# A minibinder against the cyanophage Pam3 baseplate plug protein gp18

The binder covers a patch of β-strands and adjoining loops on its target, the cyanophage baseplate Pam3 plug gp18 domain-containing protein. A strand near the target's N-terminus offers backbone hydrogen bonds amid aromatic and aliphatic side chains, while the loops present a mixture of prolines, aspartates and other small residues.

Target sequence: MANFYEIPFSPAPQAFRVTLSGVEYTLTVQYRAADDAGWMLDIADANGAPIIGGLPLVTGTDLLAPYAYLGLGGRLWVQGADNPDNTPTFDDLGVGSHVLWVTD

Starting binder sequence: PESKEEFMRLARRAERLVRRLRRVAGREDIRFGMIGFDEDEGHWYAALFRKVPSGLYEVSEVFRSSEELREFIRELERELREAQ

Computed backbone of the complex, before any changes:
Amino acid sequence: MANFYEIPFSPAPQAFRVTLSGVEYTLTVQYRAADDAGWMLDIADANGAPIIGGLPLVTGTDLLAPYAYLGLGGRLWVQGADNPDNTPTFDDLGVGSHVLWVTD
Amino acid sequence: PESKEEFMRLARRAERLVRRLRRVAGREDIRFGMIGFDEDEGHWYAALFRKVPSGLYEVSEVFRSSEELREFIRELERELREAQ
Repeated sequence: MANFYEIPFSPAPQAFRVTLSGVEYTLTVQYRAADDAGWMLDIADANGAPIIGGLPLVTGTDLLAPYAYLGLGGRLWVQGADNPDNTPTFDDLGVGSHVLWVTD
Repeated sequence: PESKEEFMRLARRAERLVRRLRRVAGREDIRFGMIGFDEDEGHWYAALFRKVPSGLYEVSEVFRSSEELREFIRELERELREAQ
């Protein structure tokens, strides 16, 4: 059975440390305001060394599936505010929308 | 079998009530959202999360039916009335 955790983002550009399955990371989110507007996530290690950059926070998929070779130990899922399939908006990240860390 | 649309409607209502409890009753220890994906049945669950020492929120209770959500909503509405 999978274990579900929420990473508590706020709807603001931010960087913070989080421990995921016993390993500390620095997560940075920024909002891209172009035609493909959306929240983008960078994942770095505890020392700030980049691991994954420019990961769009979209729904309907495990965001880490293309990076399985990195062995991060979990999956990232995003669920929208009023409909779990809707991509988070500028104002609803971590308010009505949710970013989930999923482990086995 | 419950309608997916009704389940989602109730889950959104529960989430809004939890957000209000966080704001007006100081319940920052809880969050609520739809979670999970059953590949065989293709549906979502809803969950109450409680804050853990790491700063993440861990699943505390899972809701799989509209009836469970209606009972939960009644409890949330009661708690909110008493906090106001």

The binder has 84 residues. Its third strand pairs with target F4 and E6, its second lies against the same region, and its first hydrogen-bonds to target Q79 and H98. Its first helix reaches the target loops carrying D82, P84 and V95.

All structures here are computational predictions, and every outcome is computed from the modelled interface, not measured. Each step tests one or more replacements in the binder against the best design so far, called the incumbent.

## 1. Position 19 in the first helix

Replacing R with K at position 19 makes the design rank worse. Binder R19 rests against target V95, whereas the lysine variant cannot be placed on the target with confidence. Both residues are positive, so keeping the charge appears insufficient. Arginine stays.

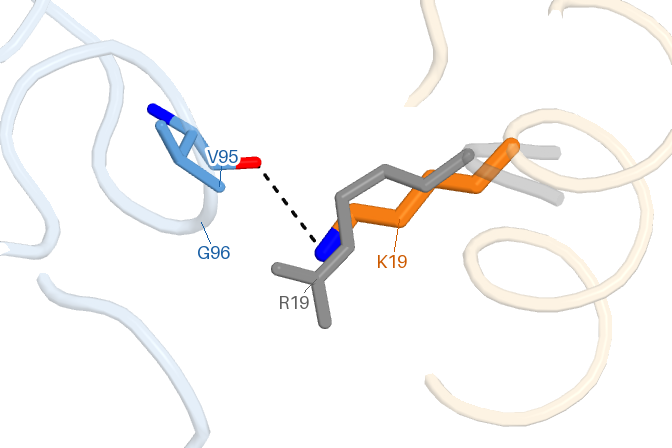
R to K at position 19 near target V95 and G96, with the old side chain gray, the new one orange and target residues blue. The close-ups each come from a single predicted structure, whose polar contacts are dashed; a bond that most other predictions lack is treated as absent in the text.

## 2. Position 56 in the third strand

L to M at position 56 is predicted to impair binding and is dropped. The leucine nestles among target Y5, I7, V18 and L20; with methionine, no reliable binding arrangement emerges. Methionine is also hydrophobic, so this patch may prefer leucine's compact, branched shape.

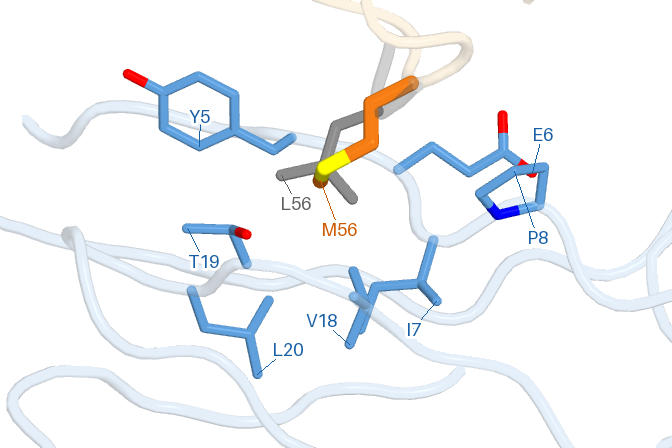
L to M at position 56, with target Y5, I7, V18 and L20.

## 3. Position 44 in a loop

With W to Y at position 44, predicted affinity rises, and the variant becomes the incumbent. Tryptophan lies against target Q79 and P84. Tyrosine gives up Q79, keeps P84 and adds a hydrogen bond to target D85. A smaller, more polar side chain plausibly suits this acidic loop.

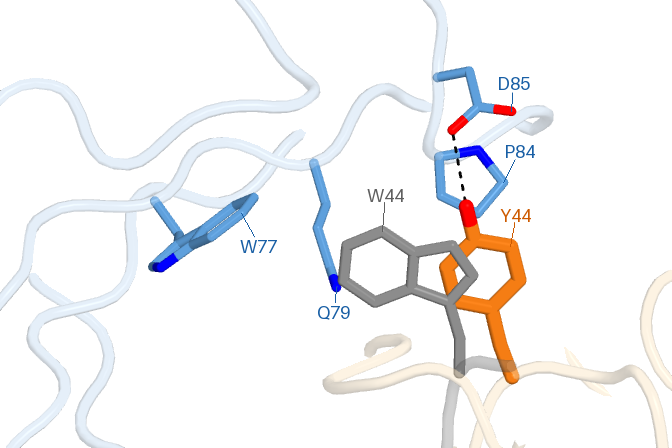
W to Y at position 44, with target W77, Q79, P84 and D85.

## 4. Position 59 in the third strand

V to L at position 59 ranks better and is carried forward. Both residues pair with the backbone of target F4 and press against that residue. The partners are unchanged, but leucine's longer reach may fit the aromatic ring more closely.

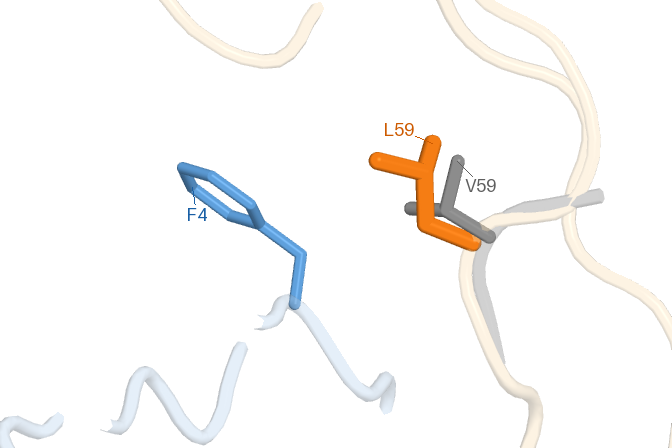
V to L at position 59, beside target F4.

## 5. Position 12 in the first helix

R to Q at position 12 leaves the ranking about level, so the incumbent keeps arginine. Either side chain touches target D82 and hydrogen-bonds to its backbone. Although D82 is acidic, a neutral hydrogen-bond donor seems to serve as well as a charged one.

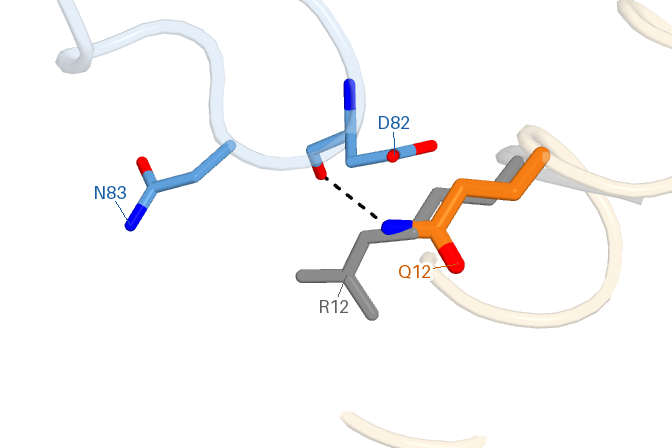
R to Q at position 12, with target D82 and N83.

## 6. Position 33 in the first strand

Predicted affinity falls with G to A at position 33, and glycine remains. Glycine only grazes target H98, while alanine's methyl group settles against it. The added contact does not explain the loss.

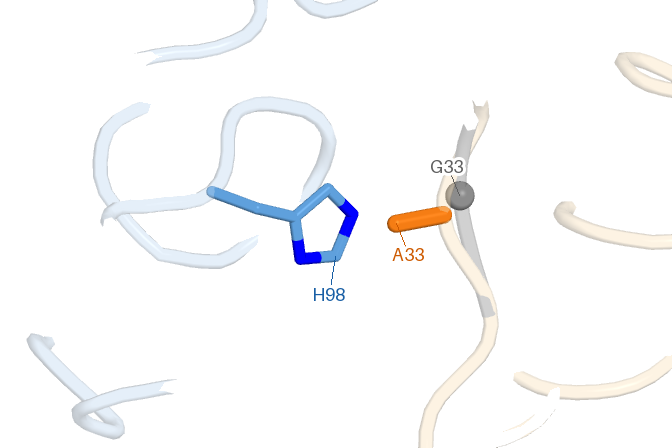
G to A at position 33, beside target H98.

## 7. Position 31 in the first strand

R to F at position 31 ranks far worse and is discarded. Arginine lies along target E6 and P8, forms a salt bridge with E6 and hydrogen-bonds to the backbone of target G94. Phenylalanine can supply neither polar interaction, which probably explains why the variant has no dependable placement.

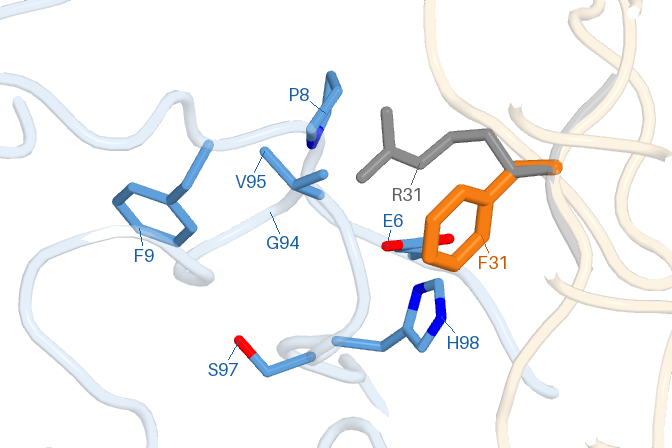
R to F at position 31, with the variant overlaid on the earlier design's pose near target E6, P8 and G94.

## 8. Position 49 in the second strand

F to W at position 49 is predicted to impair binding severely. Phenylalanine, which is retained, fits against target F4, Y5, E6 and L100. With tryptophan the modelled complex becomes uncertain, suggesting that the site lacks room for the larger ring system.

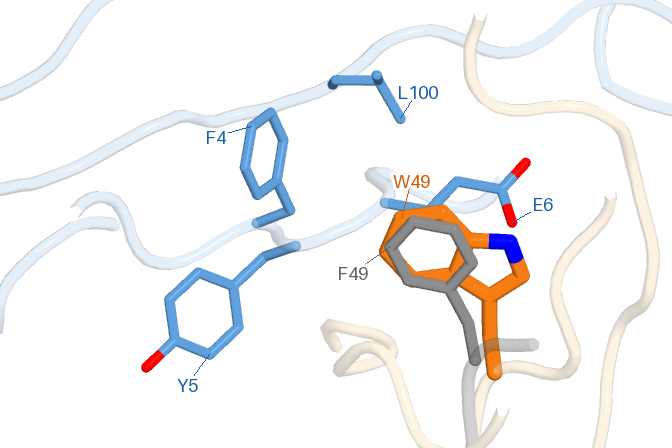
F to W at position 49, among target F4, Y5, E6 and L100.

## 9. Position 58 in the third strand

E to K at position 58 is predicted to improve binding, and lysine joins the incumbent. Both side chains lean on target Y5, and no new salt bridge appears. The reversed charge may better complement a target that is acidic overall, though the contacts do not establish this.

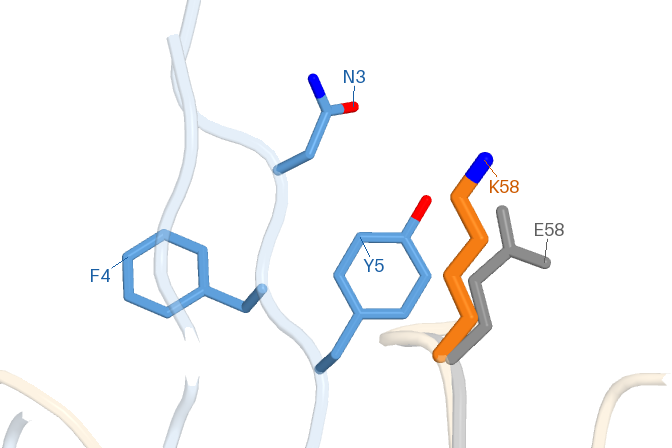
E to K at position 58, with target N3, F4 and Y5.

## 10. Position 19 in the first helix

R to Q at position 19 ranks about the same and is not adopted. Arginine's packing against target V95 gives way to a hydrogen bond from glutamine to the V95 backbone. The exchange seems even, so positive charge looks dispensable here.

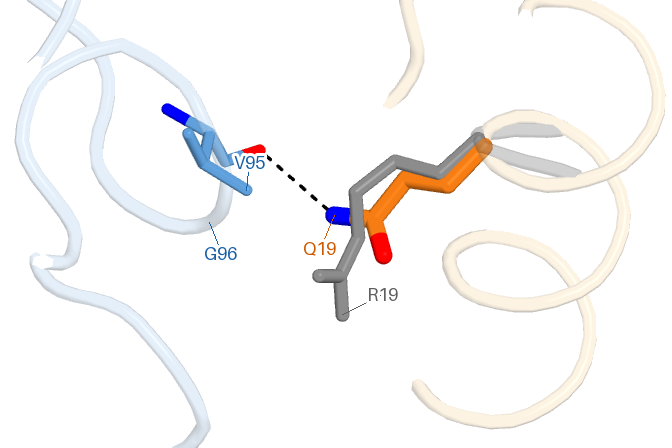
R to Q at position 19, with target V95 and G96.

## 11. Position 33 in the first strand

G to A at position 33, now tested alongside binder K58, leaves predicted affinity essentially unchanged. Alanine again meets target H98, while binder I35 loses touch with target L100, perhaps offsetting any benefit. The incumbent stands, but the contrast with step 6 suggests that a replacement's effect can depend on the surrounding sequence.

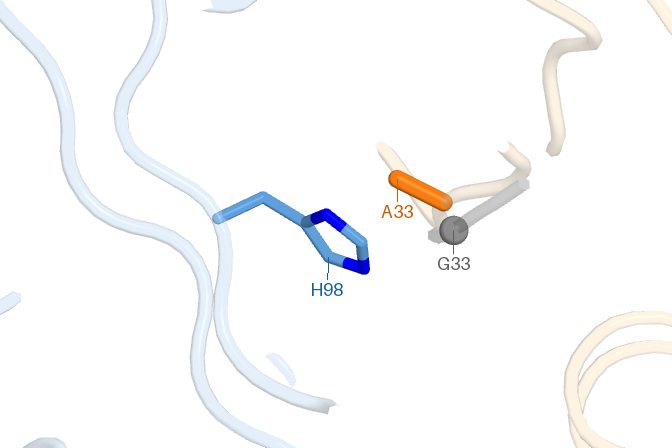
G to A at position 33, next to target H98.

## 12. Position 25 in a loop

The ranking holds about steady after A to G at position 25, and alanine stays. Neither residue makes lasting contact with the target, consistent with a position outside the interface.

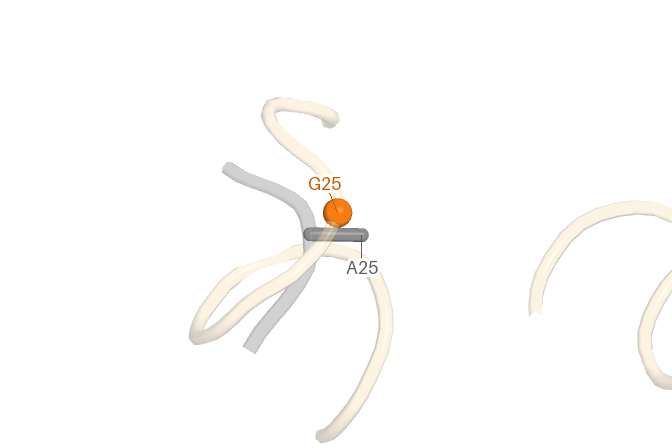
A to G at position 25, with no target residue near enough to be drawn.

## 13. Positions 19, 25 and 33

This step combines R to Q at position 19, A to G at position 25 and G to A at position 33. The result ranks roughly level with the incumbent and does not displace it. Binder Q19 hydrogen-bonds to the backbone of target V95, binder A33 rests on target H98, and position 25 remains unengaged. Elsewhere, binder I35 gains a backbone hydrogen bond to target Q79 as binder Y44 loses its bond to target D85, changes that may cancel.

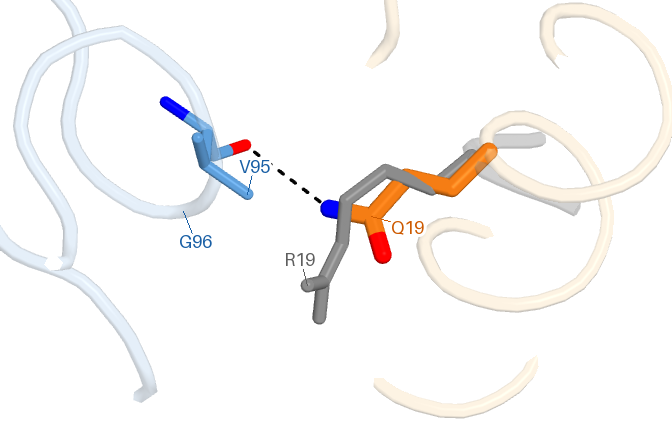
R to Q at position 19 in the combined variant, with target V95 and G96.

## 14. Position 56 in the third strand

With L to H at position 56, predicted affinity falls sharply, and leucine is kept. A polar ring now replaces the side chain that sits among target Y5, I7, V18 and L20, and the binder has no convincing placement. Together with step 2, this suggests that both hydrophobicity and shape matter here.

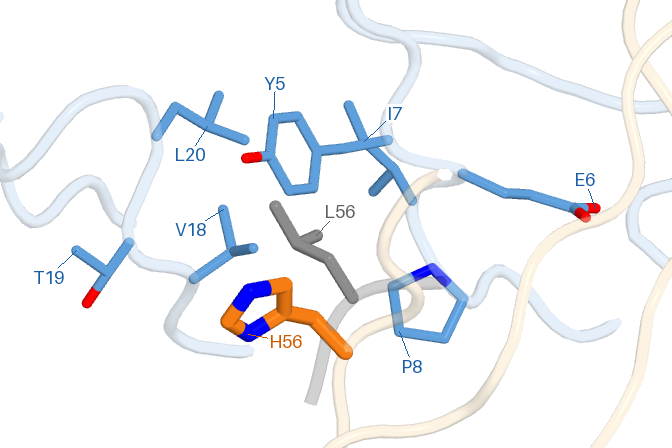
L to H at position 56, with target Y5, I7, V18 and L20.

## 15. Position 44 in a loop

Y to Q at position 44 makes little difference to the ranking, so tyrosine stays. Glutamine keeps the contact with target P84 but lacks the hydrogen bond to D85. Binder F37 gains a contact with target F4. Meanwhile, binder R12 and M34 stop packing against target D82 and P84, respectively, and binder F32 loses its backbone hydrogen bond to target H98.

As in step 13, the D85 bond disappears without a net penalty. The gain in step 3 may therefore owe more to removing tryptophan's bulk than to that bond.

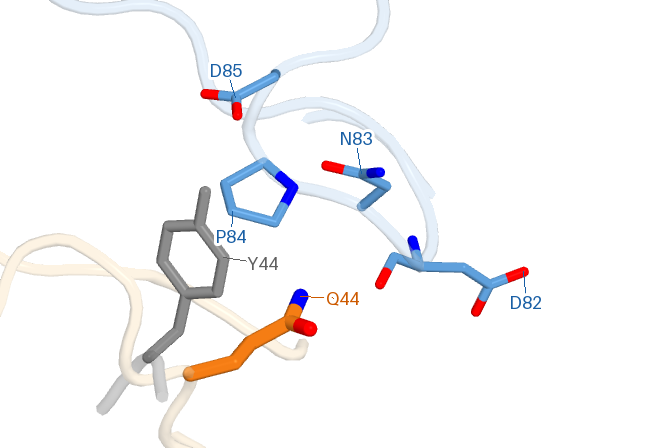
Y to Q at position 44, with target D82, N83, P84 and D85.

## 16. Positions 25, 33 and 38

Together, A to G at position 25, G to A at position 33 and D to G at position 38 rank better, and all three enter the incumbent. Alanine again lies against target H98. Loop positions 25 and 38 have no persistent target contact before or after, but binder F37 now packs against target W77.

Glycine at position 38 may let the loop turn its neighbour toward W77, and it also removes a negative charge. The other two replacements are neutral singly in steps 11 and 12, but position 38 is never tested alone, so the gain belongs to the combination.

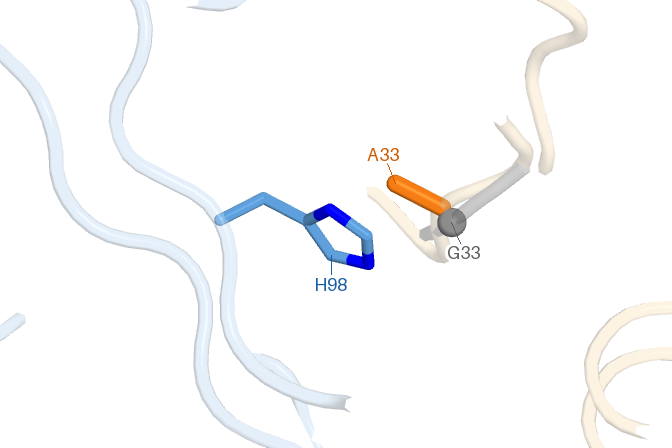
G to A at position 33 in the combined variant, beside target H98.

## 17. Position 19 in the first helix

On this incumbent, R to K at position 19 is predicted to impair binding and is set aside. Unlike in step 1, lysine has defined contacts: it touches target V95, as arginine does, and adds a hydrogen bond to its backbone. These leave the loss unexplained.

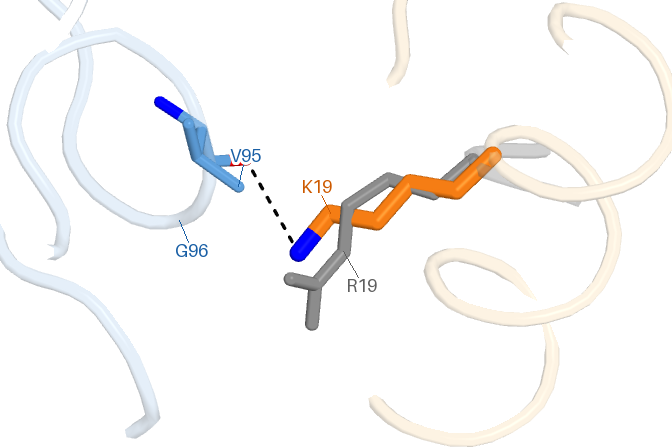
R to K at position 19, with target V95 and G96.

## 18. Positions 32, 34 and 37

F to H at position 32, M to R at position 34 and F to V at position 37 jointly rank far worse, and none is kept. In the binder's first strand, position 32 loses its backbone hydrogen bond to target H98, which histidine merely brushes. Position 34 trades packing against target P84 for a salt bridge with target D82, while binder R12 loses its hold on D82, possibly through competition. In the following loop, valine lacks phenylalanine's contact with target W77. No single replacement can be blamed, but the new salt bridge evidently does not repay the losses.

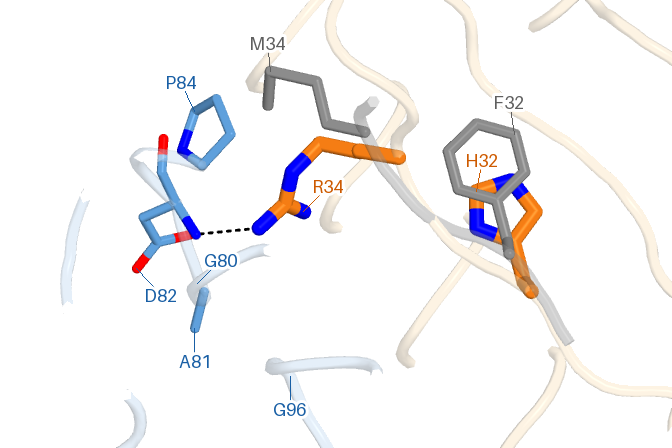
M to R at position 34 and F to H at position 32, with target D82, P84 and G96.

## The resulting design

The best design is the incumbent from step 16, which ranks far better than the start. It carries W to Y at position 44, V to L at 59, E to K at 58, A to G at 25, G to A at 33 and D to G at 38.

Final binder sequence: PESKEEFMRLARRAERLVRRLRRVGGREDIRFAMIGFGEDEGHYYAALFRKVPSGLYKLSEVFRSSEELREFIRELERELREAQ

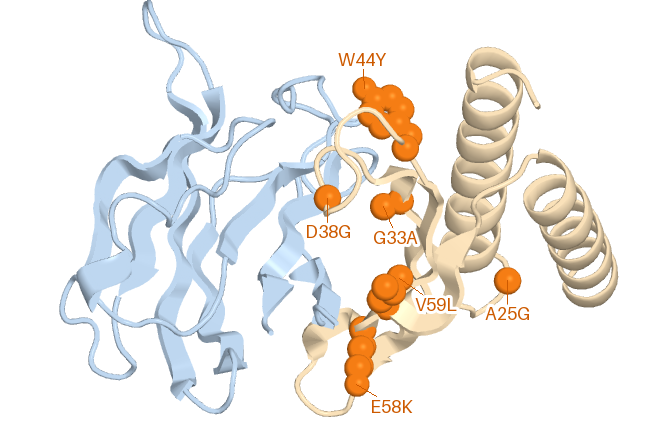
The whole final complex, with the target pale blue, the binder pale orange and side chains that differ from the start as orange spheres.

## What this target wants from a binder

The predictions favor a binder whose Y57 and L59 pair with the backbone of target E6 and F4, supported by closely fitted side chains. These are leucine at position 56 for the patch around target I7 and V18, phenylalanine at 49 against target F4 and L100, and arginine at 31 linking target E6 and G94. Along the paired strand, leucine is preferred to valine at 59, and lysine to glutamate at 58.

Elsewhere, the favored design sets the backbone of binder F32 against target H98, binder M34 against target P84 and binder F37 against target W77. Glycines at 25 and 38 with alanine at 33 are favored as a set. There is more latitude at position 44, which accepts tyrosine or glutamine, and at 12 and 19, which accept arginine or glutamine.

The predictions argue against methionine or histidine at 56, tryptophan at 49 or 44, phenylalanine at 31, lysine at 19, and the combined replacements at 32, 34 and 37. They also show that neither a chemically similar side chain nor an added contact guarantees that predicted affinity is preserved.